# Mutating a minibinder against a Chloroflexota glyoxalase-family protein

The target is a glyoxalase/bleomycin resistance protein/dioxygenase from Chloroflexota.

Target sequence: MFTKIGTITIGVSDQDKALDFYVHKLGFEKVDDQPMSETERWLEIALPGTQTHIMLGLRGQSGGNATGMTGFVLHTDNIEETCATLKARGVTLTQELTTQPWGKWAQFADLDNNEFGIWAPAW

Starting binder: SRKYEEVLEEMYDVGSTFPDTKMQYLVMKRQIGPSEELDAVFNGMEAEMIKTLEVLEKLRDENQ

Predicted starting complex, target first:
């Protein structure tokens, strides 16, 4: 049986700018950075203490060509503080924080218009 | 009370599934474009989730 999703890929236009964004704006850590080709390196990031790595691949190369909604929902212990921090760091919220009976919800985009959901309970 | 905490746990279990449904709906709309029928189905699912959580909130409050 499978034990984990080891790596997922997010397509980016500039690996250095994307790395800076994910590390310094979103709180990821760089977990692997190795030469691969003349134009692209093998670059992986992860949330601290988690098992799944994200590979930041160049669009048109290992990152593919898909843009927009990633299908990923990020959870947080304090969504108000998280959204305020993201905005202070210049991250675009594509859906401002709202409170619904099913939870608190926001959406944001990275530099390449890859979009994520943010969720926390409303109770 | 113990029942209070049990209902809170159920609210979390029930409520935490809906963000995945919402994200999937947004992904589908991006891929296939506008659809009044898809929007109506999604809105119906959201309304039923809200009703469920309202019932659980009442049960929680009755056991404070």
């Amino acid at each position: 049986m499978f034990t984990k999703i080891g790596t997922i890929t997010i397509g980016v236009s500039d690996q250095d700018k994307a790395l800076d964004f994910y590390v310094h704006k979103l709180g990821f850590e760089k977990v692997d950075d190795q030469p691969m080709s003349e134009t692209e390196r093998w670059l992986e990031i992860a949330l601290p203490g988690t098992q799944t790595h994200i590979m930041l691949g160049l669009r048109g190369q290992s990152g593919g060509n898909a843009t927009g909604m990633t299908g990923f929902v990020l959870h947080t212990d304090n969504i108000e503080e998280t959204c305020a921090t993201l905005k202070a760091r210049g991250v675009t919220l594509t859906q401002e924080l709202t409170t619904q009976p099913w939870g608190k919800w926001a959406q944001f985009a990275d530099l390449d218009n890859n979009e994520f959901g943010i969720w926390a309970p409303a109770w | 009370s113990r029942k209070y905490e049990e209902v809170l746990e159920e609210m979390y279990d029930v409520g935490s599934t809906f963000p995945d449904t919402k994200m999937q709906y947004l992904v589908m709309k991006r891929q296939i474009g506008p659809s009044e029928e898809l929007d109506a189905v999604f809105n119906g699912m959201e309304a039923e989730m809200i009703k469920t959580l309202e019932v659980l909130e009442k049960l929680r409050d009755e056991n404070q």

All structures and binding outcomes here are computed predictions, so experiments could tell a different story.

## Round 1: M11E and I50Y

Would M11E with I50Y count as affinity maturation?

Result: No, predicted affinity erodes. The binder gains a charge in helix 1 and a bulky ring in helix 2. Neither this variant nor the start docks reliably, so contacts cannot explain the loss. The start remains the running best.

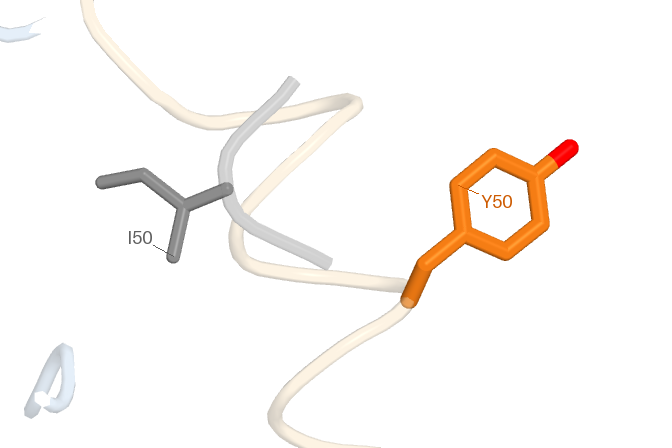
I50Y, with the old binder laid onto the new pose: old side chain gray, new orange, and no target residue (blue elsewhere) near enough to draw. Only one of the repeated predictions is pictured each time, with dashes for its possible hydrogen bonds; the text follows the consensus of the predictions, so the two can differ.

## Round 2: R30Q

Does R30Q improve binding, or is it a liability?

Result: It improves predicted binding and is carried forward. The binder now adopts a credible pose, with Gln30 in helix 1 hydrogen-bonding to the backbone of target Thr67 and Met69 and resting against Gly68 and Met69. A neutral amide probably fits this loop better than the longer, charged arginine.

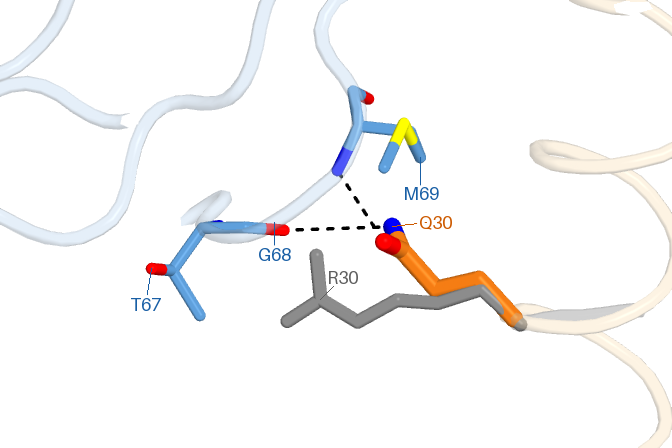
R30Q beside target Thr67, Gly68 and Met69.

## Round 3: L53I

Is the L53I variant at least as good as the running best?

Result: No, it is predicted to fall far short. Leu53 in binder helix 2 lies against target Pro101 and Trp102, and with isoleucine the pose becomes uncertain. Branching next to the backbone may suit this helical site poorly.

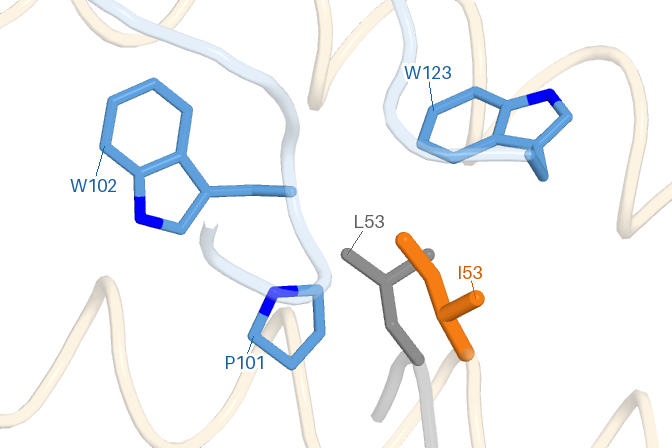
L53I laid onto the earlier pose, with target Pro101, Trp102 and Trp123.

## Round 4: K22N

Would K22N be worth keeping for binding?

Result: No, predicted binding declines sharply. Lys22 in binder helix 1 leans on target Trp102 and Trp105, while the asparagine variant has no dependable placement. Lysine's long hydrocarbon stem can cover aromatic rings that a short amide probably cannot reach.

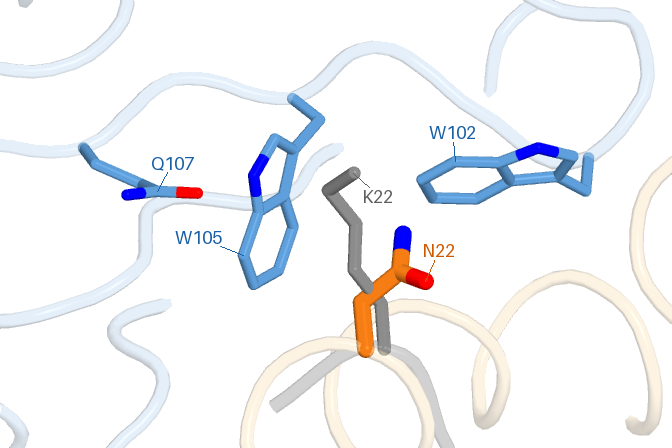
K22N laid onto the earlier pose, with target Trp102, Trp105 and Gln107.

## Round 5: P19Y and M23Q

Up, down or flat: where does binding go after P19Y and M23Q?

Result: Far down, in the prediction. In binder helix 1, Pro19 meets target Trp102, Trp105 and Trp119, while Met23 covers target Met69, Gly71, Val73, Trp105 and Phe116. The variant no longer docks convincingly. Tyrosine may crowd its site, or glutamine may be too polar, but the pair cannot be separated here.

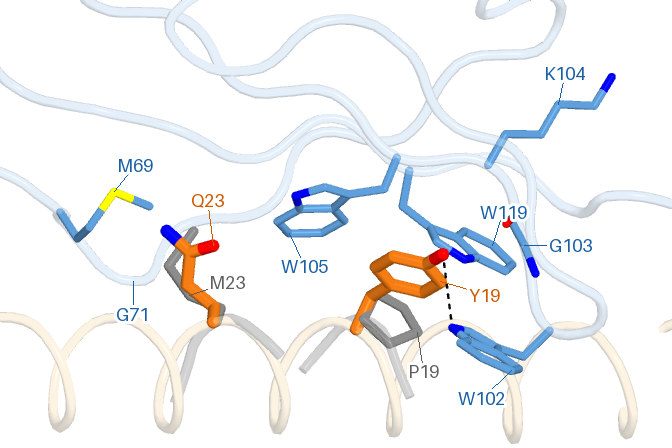
P19Y and M23Q among target residues including Met69, Trp102, Trp105 and Trp119.

## Round 6: Y12V

Suppose Y12V is introduced. Is binding predicted to drop?

Result: No, it is predicted to stay level, and Tyr12 is retained. This helix 1 position trades target Trp119 for Pro121 while keeping Trp123. Binder Leu8 and Leu53 also settle against that tryptophan, perhaps compensating for the lost ring.

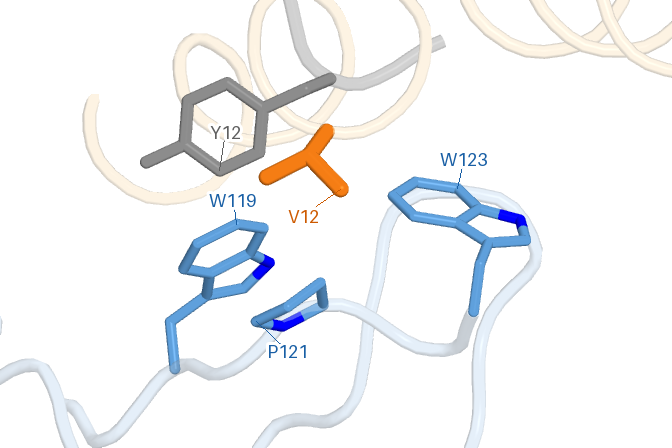
Y12V with target Trp119, Pro121 and Trp123.

## Round 7: L53I and R60Y

Would L53I with R60Y mature affinity?

Result: No, modelled affinity erodes. In binder helix 2, Ile53 keeps leucine's contacts with target Pro101 and Trp102, while Tyr60 loses arginine's faint touch on target Trp123. Binder Met11 and Tyr12 also part from target Trp123 and Trp119, respectively. Isoleucine is a plausible culprit, given Round 3.

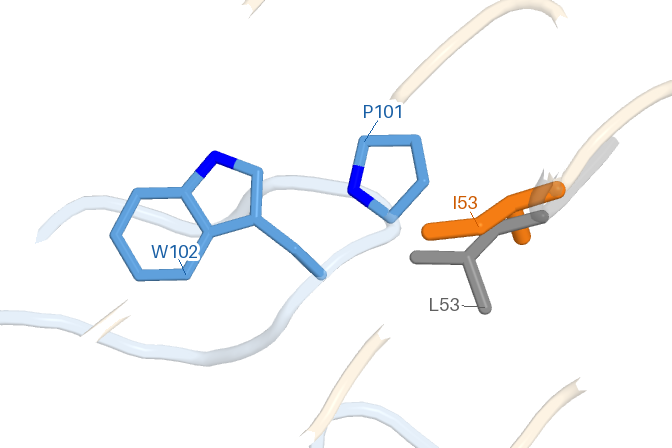
L53I against target Pro101 and Trp102.

## Round 8: F18I

Is F18I a help to binding or a liability?

Result: It is a predicted liability. Either side chain at this helix 1 position touches target Trp102, though phenylalanine's ring may match it better. Binder Tyr12 exchanges target Trp123 for Pro121 and a hydrogen bond to His75, and binder Ile50 reaches target Trp102. New contacts alone do not guarantee a better design.

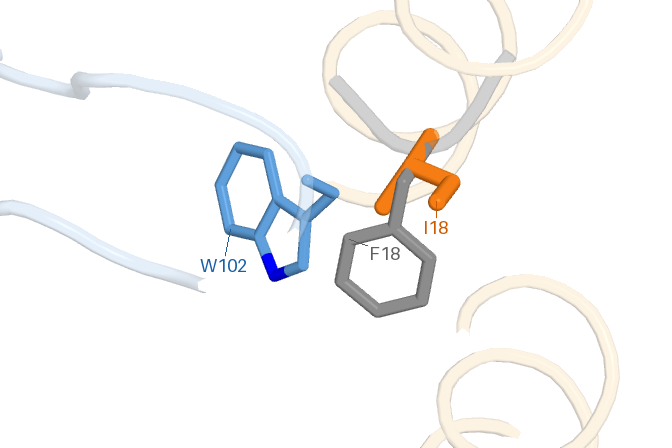
F18I next to target Trp102.

## Round 9: K22M

Does K22M clear the bar set by the running best?

Result: No, predicted binding falls short. Binder Lys22 lies along target Trp102 and Trp105, but methionine leaves the pose unresolved. Since both this and asparagine lose, length alone seems insufficient. Lysine's positive charge may also interact favorably with the rings.

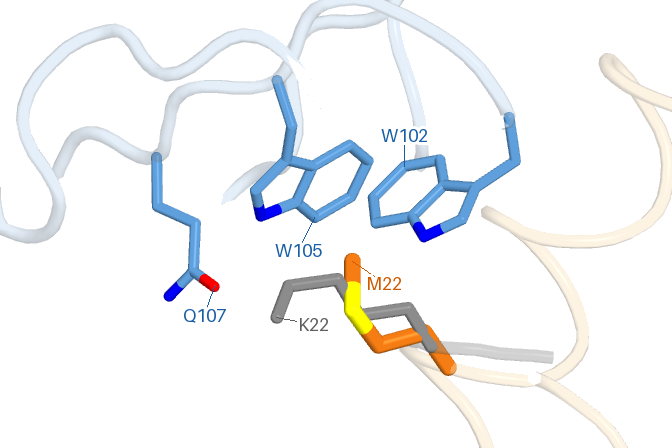
K22M near target Trp102, Trp105 and Gln107.

## Round 10: P19A and E57K

If P19A and E57K were adopted, would they be worth keeping?

Result: Yes, predicted binding improves greatly, and both join the running best. Binder Ala19 keeps target Trp105 and Trp119 but releases Trp102. In helix 2, Lys57 grazes target Pro101, where glutamate has no lasting contact. Binder Tyr12 leaves target Trp123 for Pro121 and His75, hydrogen-bonding to the histidine. Removing proline may regularize helix 1, but the charge reversal could also matter, and neither is tested alone.

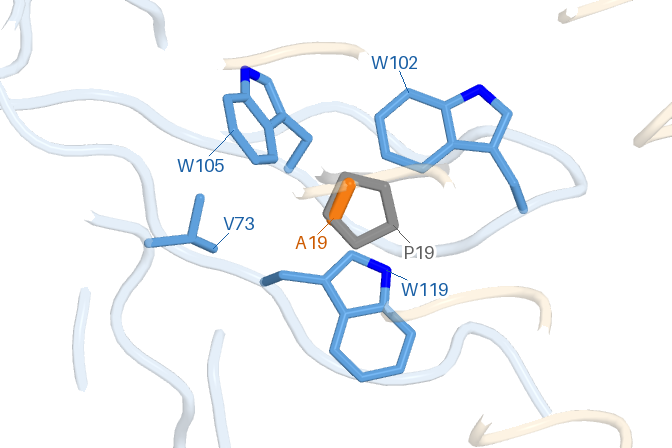
P19A with target Val73, Trp102, Trp105 and Trp119.

## Round 11: R60L

Is binding up, down or flat after R60L?

Result: Flat, as modelled, so binder Arg60 stays. Leucine gives up a marginal contact with target Trp123, and binder Tyr12 sits less snugly against target His75. Position 60 appears to contribute little.

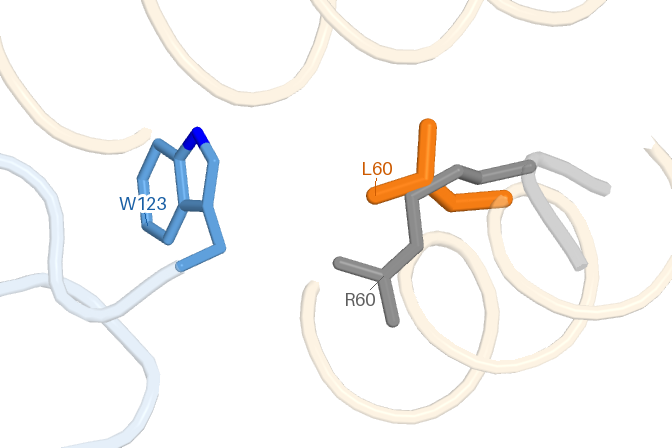
R60L near target Trp123.

## Round 12: A19M

Assume A19M is introduced. Is binding expected to drop?

Result: Yes, it is predicted to drop steeply. Binder Met19 adds target Val73 to alanine's contacts with Trp105 and Trp119. However, binder Met23 loses target Phe116, and binder Tyr12 loses its packing against target His75. The larger side chain probably wedges its neighbors away.

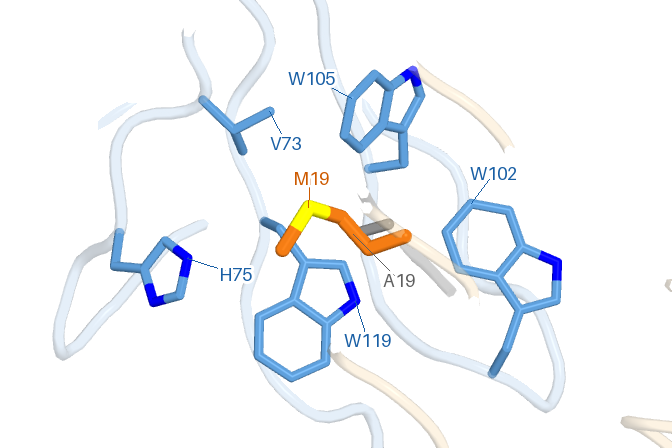
A19M among target Val73, His75, Trp102, Trp105 and Trp119.

## Round 13: L26D

Is L26D an affinity-maturing mutation?

Result: No, predicted affinity erodes badly. Leu26 in binder helix 1 covers target Met69, whereas aspartate hydrogen-bonds to target Gln95. Binder Ala19 regains target Trp102, but binder Gln30 loses its bond to the target's Thr67 backbone. The new contacts apparently cannot repay placing a charge at a hydrophobic site.

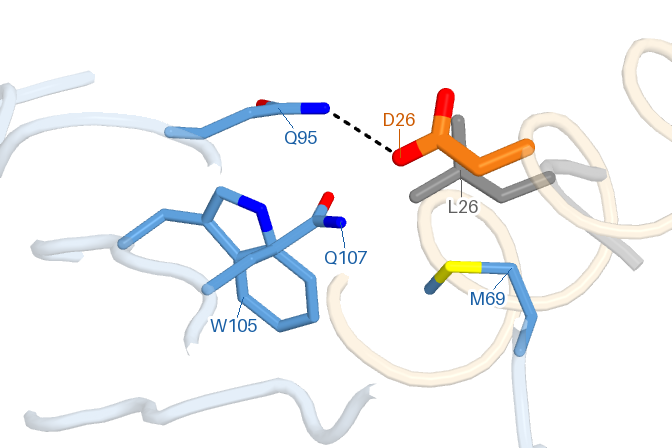
L26D with target Met69, Gln95, Trp105 and Gln107.

## Round 14: L8G and L53M

Do L8G and L53M improve binding, or are they a liability?

Result: Neither; the pair is predicted to be neutral and is set aside. Position 8 in helix 1 only skims target Trp123 either way. Binder Met53 adds target Pro101 to leucine's Trp102 and Trp123 contacts. Binder Met49 gains target Trp102 while binder Tyr12 loosens against target His75, so gains and losses may cancel.

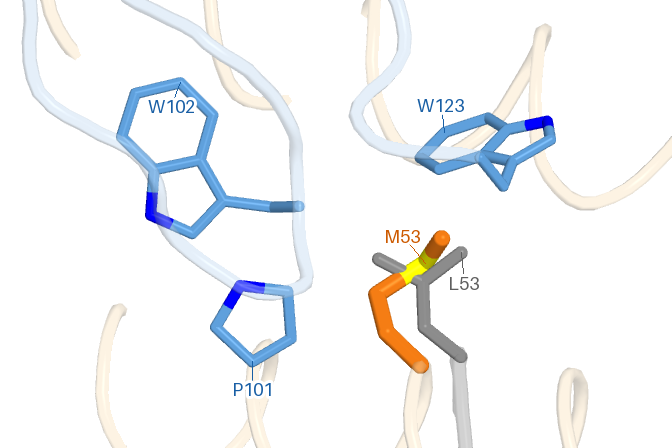
L53M beside target Pro101, Trp102 and Trp123.

## Round 15: M49T

Does the M49T variant at least match the running best?

Result: Yes, it surpasses it in predicted binding and is carried forward. Methionine and threonine at this helix 2 position both just brush target Trp102, so the contacts do not explain the gain.

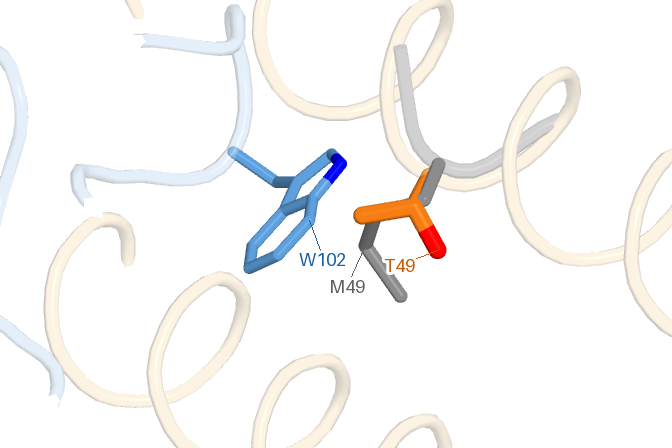
M49T near target Trp102.

## Round 16: L53F

Would L53F be worth adopting for binding?

Result: Not especially; predicted binding barely changes, and binder Leu53 stays. Phenylalanine keeps target Trp102 and Trp123 and adds Pro101. The site seems to accommodate a ring without rewarding it.

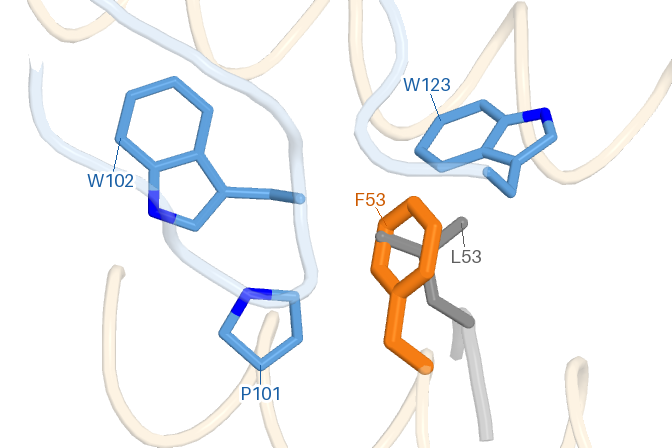
L53F with target Pro101, Trp102 and Trp123.

## Round 17: D20E

Up, down or flat: what does D20E do to binding?

Result: Flat, by prediction, so binder Asp20 remains. Both acids at this helix 1 position make only glancing contact with target Val73, which may be why extra length matters little.

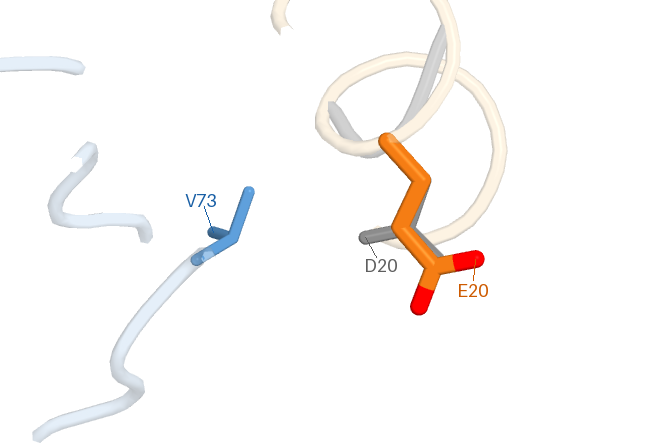
D20E beside target Val73.

## The overall best: P19A, R30Q, M49T and E57K

The Round 15 design is the overall best, with a confidently modelled interface and far better predicted binding than the start.

Final binder: SRKYEEVLEEMYDVGSTFADTKMQYLVMKQQIGPSEELDAVFNGMEAETIKTLEVLKKLRDENQ

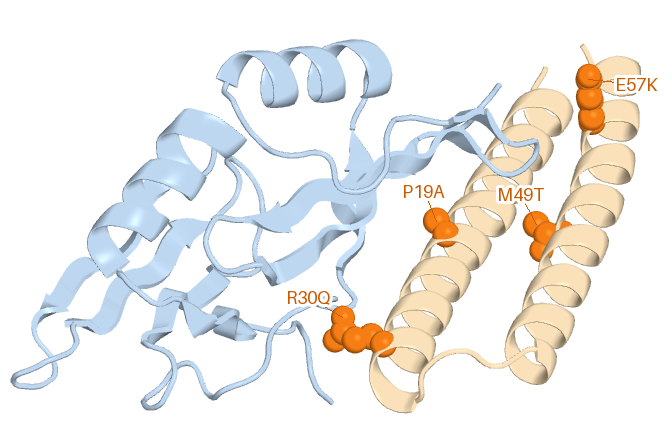
The final complex, with the target pale blue, the binder pale orange and side chains that differ from the start as orange spheres.

## What this target wants from a binder

The predictions favor a helix laid across the target's aromatic, hydrophobic strands and neighboring loops. At its center, binder position 19 does best small: alanine fits against target Trp105 and Trp119. Hydrophobic Met23 spans the adjacent patch, and binder Leu26 and Val27 cover target Met69.

Hydrogen bonds flank this core, from binder Gln30 to the backbone of target Thr67 and Met69, and from binder Tyr12 to target His75, although valine is tolerated at 12 in an earlier design.

Target Trp102 engages both binder helices. The favored design surrounds it with aromatic Phe18, long and positive Lys22, hydrogen-bonding Glu46, and leucine at 53, where phenylalanine serves about equally. Threonine is preferred over methionine at nearby 49 for unclear reasons, while peripheral positions 20 and 60 show some latitude.

The predictions argue against bulk at binder position 19, replacing Lys22 with asparagine or methionine, aspartate at 26, arginine at 30, and isoleucine at 18 or 53.